# A Helical Minibinder Against L-Ectoine Synthase

The surface of interest on this Planctomycetota L-ectoine synthase is made of neighbouring loops, which present a mixture of nonpolar side chains, polar side chains and exposed backbone. The design intended to cover it is a minibinder of 92 residues. All structures and binding effects described here are computed predictions, not experimental findings.

Target sequence: MFVKSPEQVKSVEMDMPGVKGVTMQLMIGREDGAPNFAMRLFTVEANGHTPLHSHNYEHEVMVVSGEGQVTGGVDGGTIRPIKGGDVIFMPANETHQFRNTGSGELKFMCLVPVSFDCGKGECAVTPGS

Starting binder sequence: GLEEEERRLRAMERNLELQKAYNEEMKAEMYEMFREKLAAASPEEREAVLRKKEEYEAYYDQKERNIEEFEREVKMRRAMLEAKMAAERAAQ

Co-folded model of the target and the binder:
């Protein structure tokens, strides 16, 4: 068992196309002995956003703090407002994007399968590039 | 029913085209980004920049494979819907 604060976890800037003002922290992952899920914390600056993308696995998201919007849905263009405390389920193959529409930082935590290939950039390239 | 199923399938087909177009745009932007990084790189930095580019190329190649897999799923659903509609017409 371990307990750690976000301040103890390395923050990595996402510098891929379609990203603005986003850092990621791998809070719990394979290196910690987690066999099934990785837990990531994303911090999005005001007016920042994640890439508009999809992947062949689902992830579960909780908004930790701040305000923003998520684009998603079967059509890839449905927009929903989100705020601290909200939870989001993102099915596999749904196009999605998170955007900070507030004046402070938007923070959200997501769970993704650790079995997802880290060579895909969403776990290894995006966070550790 | 079949009308609702078709409406949902049309939304999936639009999403598929969105994914293709966006991924193509982002891949092009990635190549431009690395062209600029390479032009600014010192001789000592050059190989590291090229290795990073290869990682991003692999990322977009995997996205393309995922999109192709999704496309096969959507086309299969379209074929199944067309078969259901044809069977329903023949039963009348």
């Amino acid at each position: 068992m371990f307990v750690k604060s976000p301040e103890q976890v390395k923050s990595v800037e996402m510098d891929m196309p379609g990203v603005k003002g986003v850092t990621m922290q791998l809070m719990i992952g394979r290196e910690d002995g987690a066999p099934n899920f990785a837990m990531r914390l994303f911090t999005v600056e005001a007016n920042g956003h994640t890439p508009l993308h999809s992947h062949n696995y689902e992830h579960e998201v909780m908004v930790v703090s701040g305000e923003g919007q998520v684009t998603g849905g079967v059509d890839g263009g449905t927009i929903r407002p989100i705020k601290g405390g909200d939870v989001i389920f993102m099915p596999a193959n749904e196009t999605h994007q998170f955007r900070n529409t507030g004046s402070g930082e938007l923070k959200f935590m997501c769970l993704v399968p650790v079995s997802f290939d880290c060579g895909k950039g969403e776990c290894a390239v995006t966070p550790g590039s | 029913g079949l009308e609702e199923e078709e409406r949902r399938l049309r939304a999936m087909e639009r999403n598929l085209e969105l994914q293709k177009a966006y991924n193509e745009e982002m891949k092009a932007e990635m190549y431009e980004m690395f062209r600029e990084k390479l032009a600014a790189a010192s001789p000592e930095e050059r190989e590291a920049v090229l290795r990073k580019k290869e990682e991003y190329e692999a990322y977009y190649d995997q996205k393309e494979r995922n999109i192709e897999e999704f496309e096969r799923e959507v086309k299969m659903r379209r074929a199944m819907l067309e078969a259901k509609m044809a069977a329903e017409r023949a039963a009348q």

Each mutant is made from, and compared with, the parent sequence, meaning the best design up to that point. Target residues are always marked as such; all others belong to the binder.

## 1. E29K/Y60N

This mutant reverses a charge on helix 1 and replaces an aromatic ring on helix 2 with a small amide. The starting design has no reliable placement on the target, so neither old residue has assignable contacts. The predicted outcome for engagement of the target is a loss. The mutant cannot be placed either, leaving the cause unknown, and the starting design remains the parent sequence.

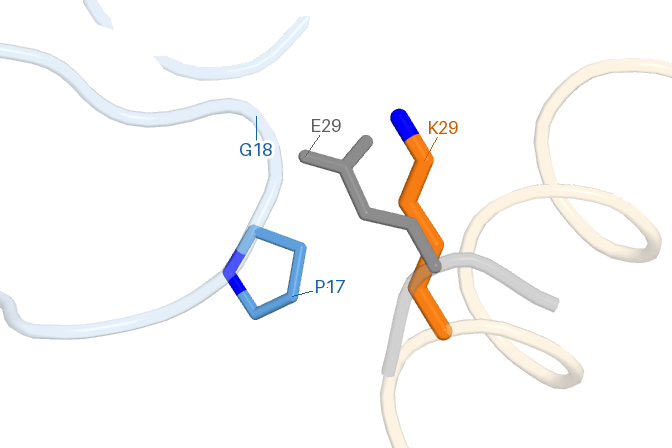
E29K beside target P17 and G18, with the old side chain gray, the new one orange and target residues blue, as in all close-ups. Throughout, dashed lines are the polar contacts of just the one model drawn; the description keeps to bonds found in a majority of the models.

## 2. R8Y/Y56Q

Helix 1 gains a tyrosine, while helix 2 exchanges one for glutamine; the old residues again have no defined partners. The predicted affinity is improved, and both substitutions are carried forward.

A defined complex now emerges. Y8 lies against target V74, while Q56 rests on target M16 and hydrogen-bonds to the backbone of target D15. A ring suits valine and an amide suits exposed backbone, so either or both may help settle the binder.

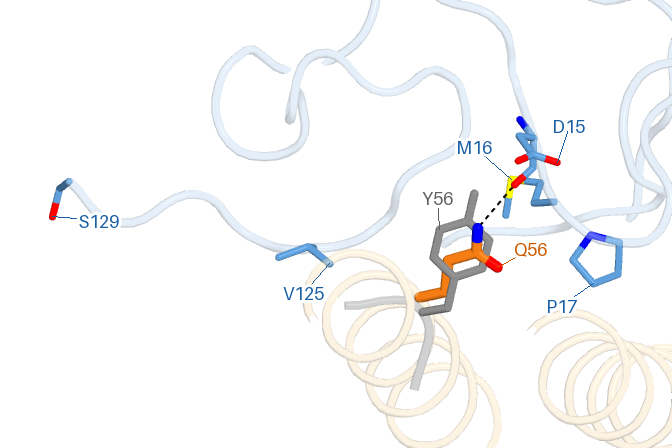
Y56Q with target D15, M16, P17, V125 and S129.

## 3. E24P

Proline replaces a helix 1 glutamate that makes no lasting contact with the target. The mutant's modelled binding outperforms that of the parent sequence, and E24P is kept.

P24 also has no steady partner, but M12 now meets target V74, and L18 meets target G76 and T95. Proline tends to bend helices, which may bring this stretch closer to the loops.

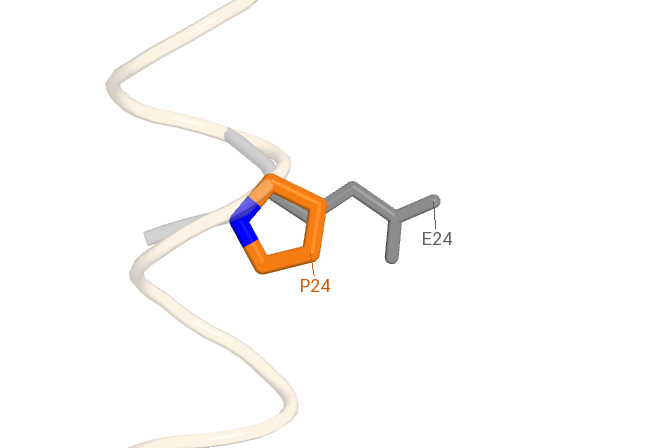
E24P, with no target residue near enough to be drawn.

## 4. K37S/N66S

Serine replaces both K37, which forms a salt bridge with target D15, and N66, which touches and hydrogen-bonds to target N56. One would expect this mutant to bind more weakly than the parent sequence, which is retained.

The salt bridge and hydrogen bond disappear, presumably because serine is too short. Y22 also loses its hold on target H53 and S54, so the cost may extend beyond the substituted sites.

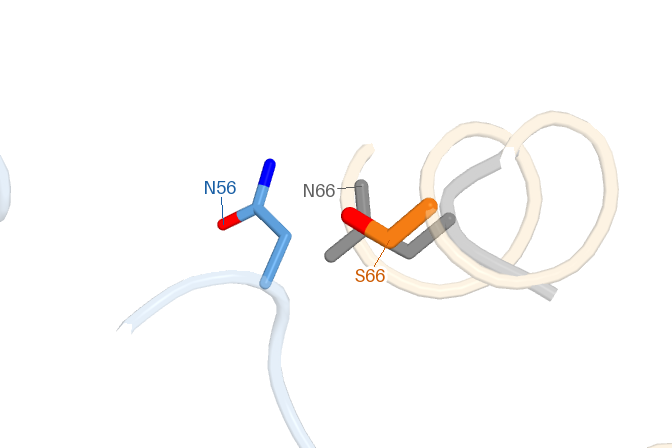
N66S beside target N56.

## 5. Y8A/R14P/M26S

On helix 1, Y8 covers target V74, R14 grazes target D75 and M26 sits against target P17. Set against the parent sequence, the triple mutant is predicted to be a far weaker binder, and it is dropped.

No dependable complex remains. Two nonpolar surfaces shrink as a proline enters the helix, and any of these changes could be responsible.

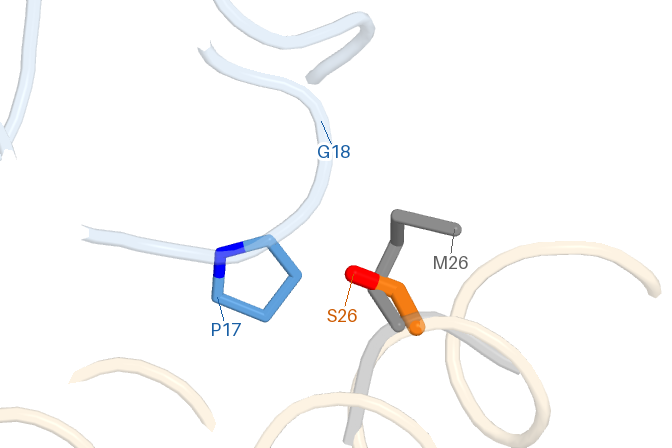
M26S near target P17 and G18, with the mutant laid onto the earlier design's pose.

## 6. A11G/M26Q

Glycine replaces A11, which touches target V74 and D75, and glutamine replaces M26 at target P17. The computed outcome for engagement is an improvement, and both substitutions join the parent sequence.

Q26 preserves the proline contact and adds a hydrogen bond to the backbone of target L52. G11 only skims its loop and M12 eases off target V74, while K63 gains contact with target S54. Glutamine's combination of reach and a polar tip is a plausible cause, though it is not tested alone.

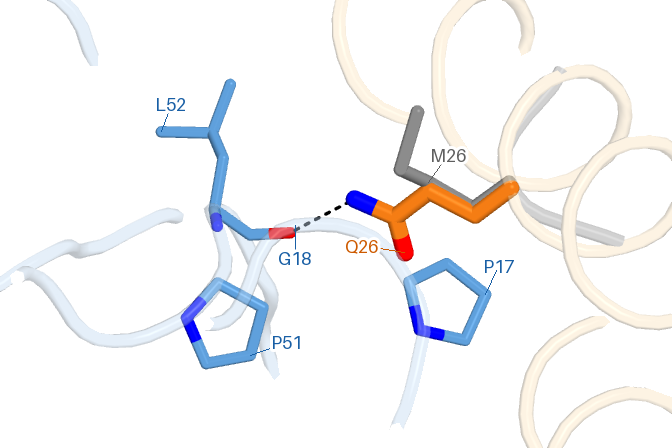
M26Q with target P17, G18, P51 and L52.

## 7. G11V/Q56M

Valine replaces G11 at the edge of target V74 and D75. Methionine replaces Q56, the partner of target M16 and the target D15 backbone. Predicted affinity is severely compromised, and neither substitution is kept.

M56 still touches target M16 but cannot make the amide's hydrogen bond. V11 meets target V74, while Y8 loses that residue and N15 loses contacts with target V74 and D75. The branched side chain may crowd its neighbours away from the loop.

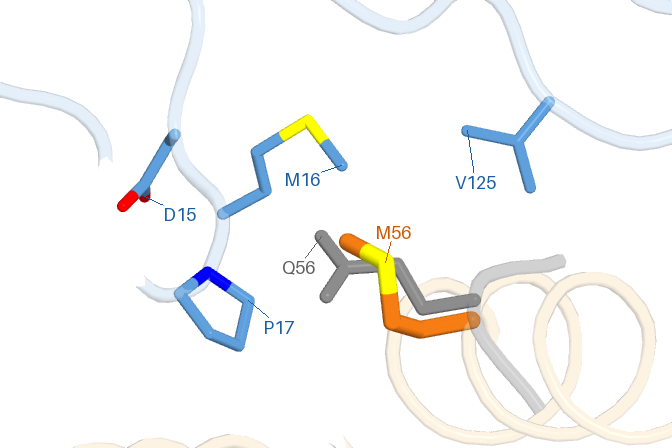
Q56M with target D15, M16, P17 and V125.

## 8. E29A

E29, which leans on target P17, is shortened to alanine. Modelled binding parallels that of the parent sequence, which stays in place.

A29 still reaches the proline, suggesting that this contact needs no carboxylate. M33 and Y60 lose target P17 while Q19 gains a hydrogen bond to target T95, changes that may offset each other.

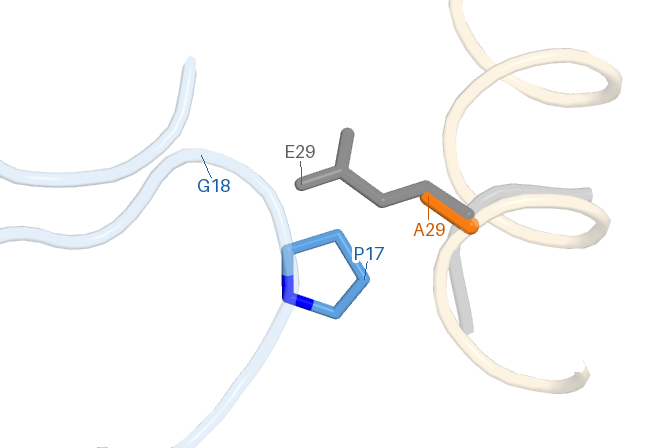
E29A beside target P17 and G18.

## 9. E55Q

This substitution neutralizes a helix 2 glutamate that just brushes target V125. One would expect the mutant to bind about as tightly as the parent sequence, and it is not adopted. Q55 lies against target E122, but this peripheral contact apparently adds little.

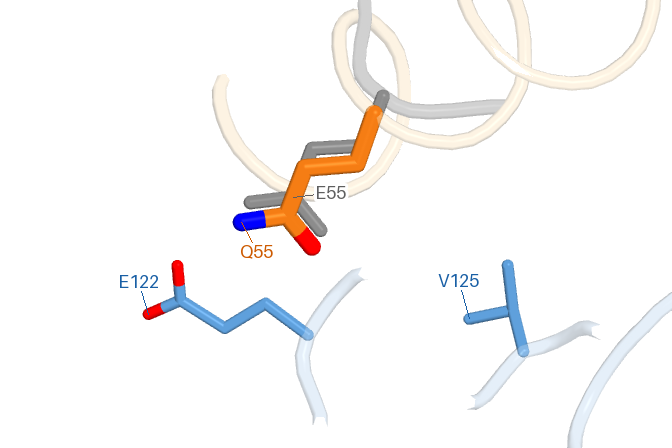
E55Q with target E122 and V125.

## 10. R14K/N66M

Lysine replaces R14, now resting against target D75, and methionine replaces N66 at target N56. The mutant is predicted to be a roughly equivalent binder, so the parent sequence stands.

K14 conserves both charge and contact. M66 spreads across target H55, N56 and F116, yet the broader contact brings no evident net benefit.

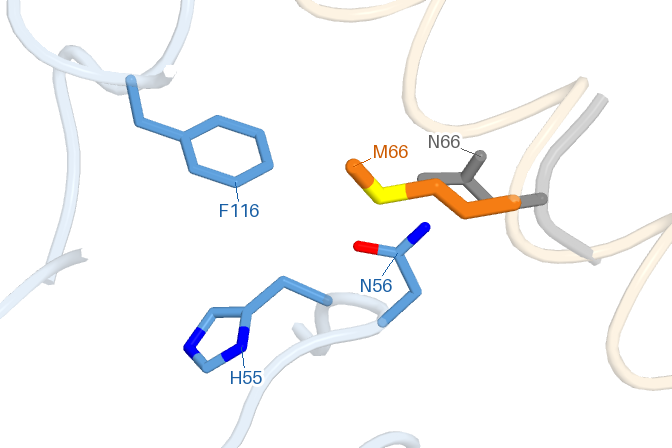
N66M with target H55, N56 and F116.

## 11. E29A/E55Q/K63Q

E29 contacts target P17, E55 skims target V125, and K63 both touches target S54 and hydrogen-bonds to its backbone. The predicted outcome of replacing all three is a loss, and the mutant is set aside.

A29 keeps its contact, Q55 hydrogen-bonds to target E122, and Q63 retains the backbone bond. However, Y22 separates from target H53 and S54. That indirect change may explain the loss, although it cannot be traced to one substitution.

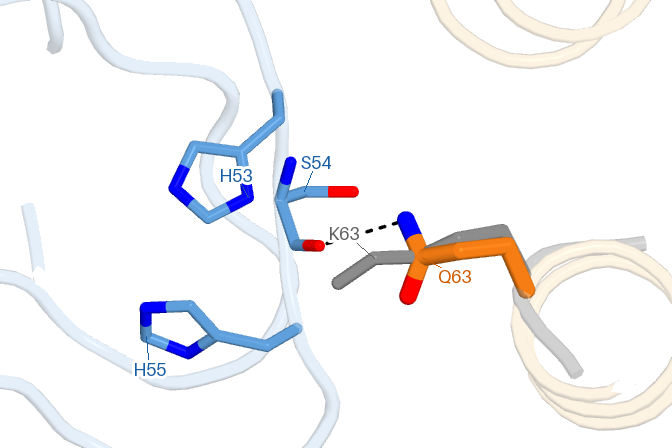
K63Q with target H53, S54 and H55.

## 12. N15E/K63H

N15 touches target D75 and hydrogen-bonds to target T95 and the backbone of target V74 and N93. It becomes glutamate, while histidine replaces K63 at target S54. Computed affinity is severely compromised, and the parent sequence is retained.

The binder can no longer be placed reliably. Glutamate lacks asparagine's hydrogen-bond donor and brings negative charge near target D75, a likely penalty. The shorter reach of histidine may also contribute.

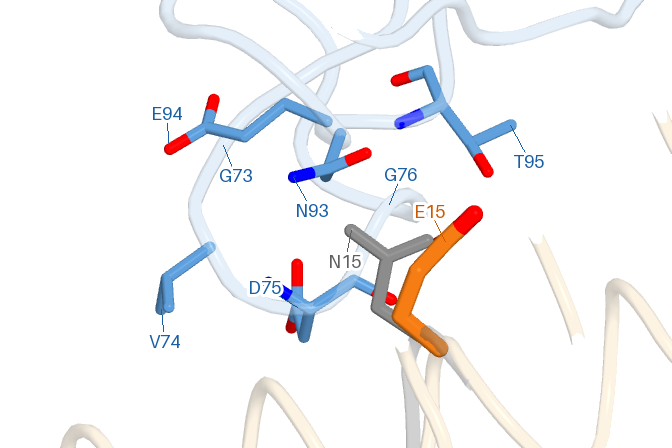
N15E near target V74, D75, N93 and T95, with the mutant laid onto the earlier design's pose.

## 13. M12A/Q26K/Y60I

M12 has only a glancing contact with target V74. Q26 and Y60 both meet target P17, and Q26 also bonds to the target L52 backbone. The mutant's modelled binding falls far below that of the parent sequence, and it is discarded.

A12 remains marginal, K26 touches target P17 and G18 without the backbone bond, and I60 has no stable partner. Q19 loses its bond to target N93, and Y22 loses target H53 and the target S54 backbone. The damage probably has several sources.

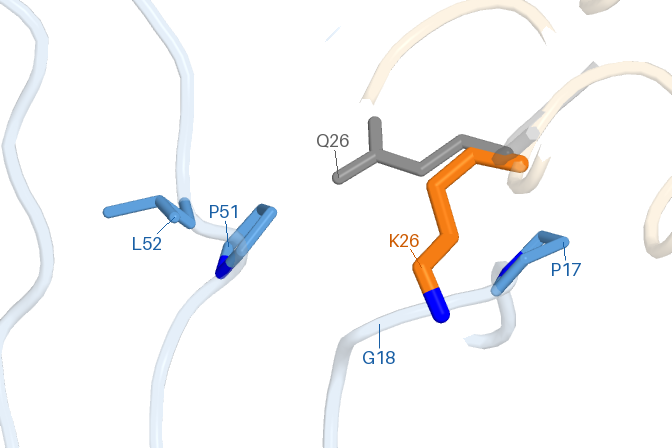
Q26K with target P17, G18, P51 and L52.

## 14. N15Y/Y22L

N15 links the loops carrying target V74 and N93. Y22 nestles against target L52, H53 and T95, with hydrogen bonds to target S54 and T95. One would expect the double mutant to bind far more weakly, and the parent sequence stands.

No credible binding arrangement is found. Tyrosine may be too bulky at position 15, and leucine at 22 offers neither ring nor hydroxyl; their effects cannot be separated.

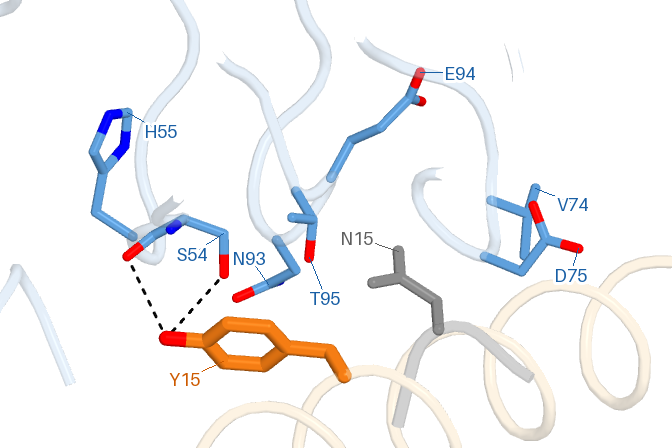
N15Y with nearby target residues, including V74, D75, N93 and T95.

## 15. N15P

Here N15, with its hydrogen bonds to target V74, N93 and T95, is the only residue changed. Set against the parent sequence, N15P is a far weaker predicted binder and is not kept.

This single substitution leaves the complex undefined. Proline both removes the side-chain amide and disturbs helical backbone bonding, so either effect may be at work.

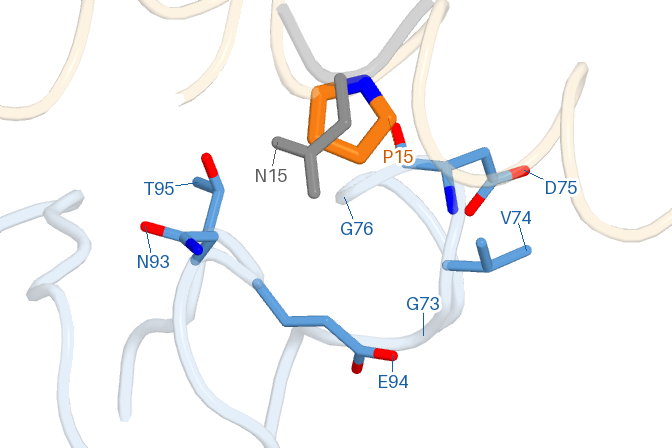
N15P near target V74, D75, N93 and T95, with the mutant laid onto the earlier design's pose.

## 16. E55L

A nonpolar leucine replaces E55, which lightly touches target V125. The computed outcome for engagement is essentially no change, and the parent sequence is kept. L55 merely grazes target E122 and C123, consistent with a rim position that is indifferent to the chemistry tried.

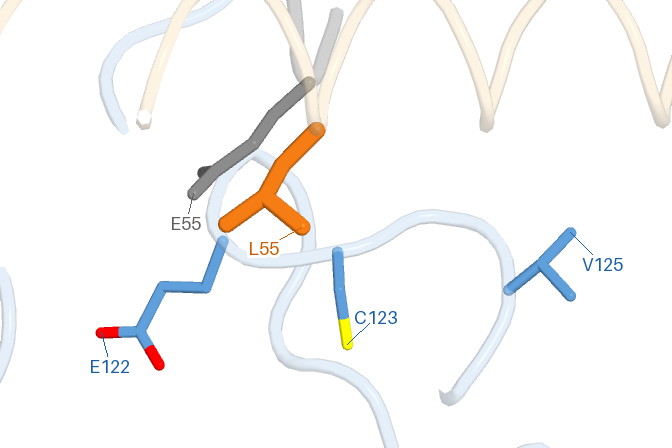
E55L with target E122, C123 and V125.

## 17. E55Q/K63Q/F70Y

On helix 2, E55 borders target V125, K63 bonds to the target S54 backbone, and F70 rests on target N93. Predicted affinity is improved, and all three substitutions are carried forward.

Each new residue keeps that partner. On helix 1, L18 gains target L52 and Q19 bonds to target T95, while N15 gives up its bond to target V74. Mutant 11 shares both glutamines, so the different result may reflect adding Y70, retaining E29, or both. The local contacts do not decide the matter.

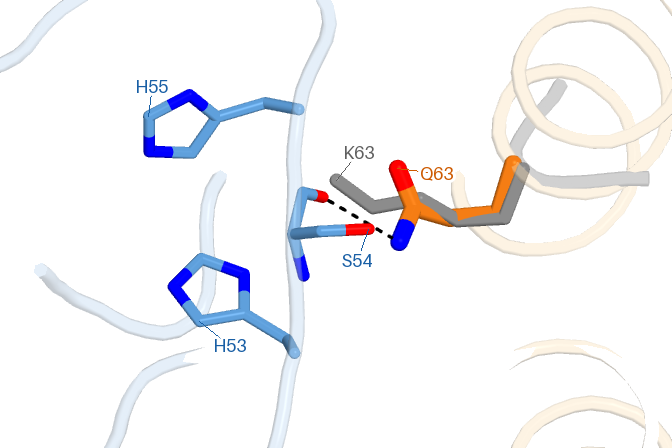
K63Q beside target H53, S54 and H55.

## 18. M12Y/E29M

Tyrosine replaces M12 on the fringe of target V74, and methionine replaces E29 at target P17. In the model, the mutant greatly underperforms the parent sequence in binding, and it is rejected.

Both new side chains lie against those same partners, but Y22 loses its contact with target H53 and its hydrogen bonds to target S54. The new packing may shift helix 1 at the expense of the central tyrosine.

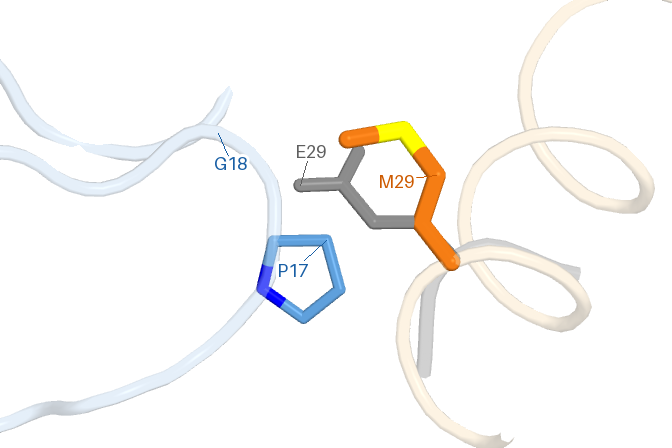
E29M beside target P17 and G18.

## What the target asks of a binder

The best design overall is mutant 17, which carries R8Y/A11G/E24P/M26Q/E55Q/Y56Q/K63Q/F70Y. It is predicted to bind far better than the starting design, through a confidently modelled interface.

Final binder sequence: GLEEEERYLRGMERNLELQKAYNPEQKAEMYEMFREKLAAASPEEREAVLRKKEQQEAYYDQQERNIEEYEREVKMRRAMLEAKMAAERAAQ

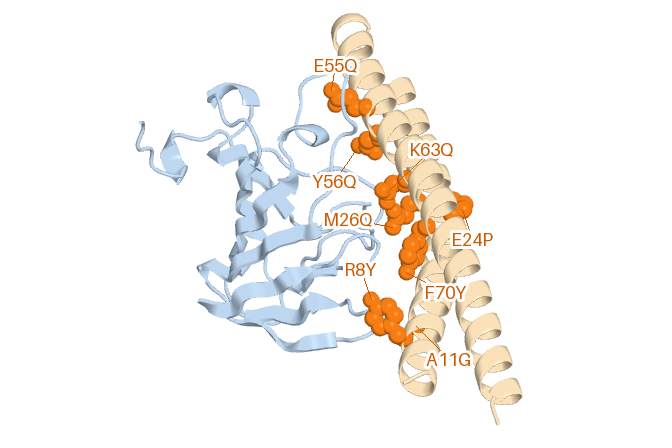
The final complex, with the target pale blue, the binder pale orange and side chains that differ from the start shown as orange spheres.

The predictions favor amide side chains that reach exposed loop backbone: N15 and Q19 at target N93, Q26 at target L52, Q56 at target D15, and Q63 at target S54, where lysine also serves. At the centre they favor tyrosine at 22, combining packing against target L52, H53 and T95 with hydrogen bonds to target S54. Every mutant that loosens its hold on target H53 and S54 fares worse.

Around this core, the favored design supplies nonpolar surface: Y8 at target V74, L18 at target L52, Y59 at target M16, and M30, M33 and Y60 around target P17. A positive K37 pairs with target D15, while N66 and Y70 meet target N56 and N93, respectively. Position 55 tolerates varied chemistry.

The predictions argue against replacing N15 and, less certainly because the substitutions come in groups, against adding bulk at 11 or 12, shortening K37, or giving up the amides at 26 and 56. Proline depends on its location, helping at 24 and harming at 15. A new contact is worth little in these models if it displaces the central hydrogen bonds.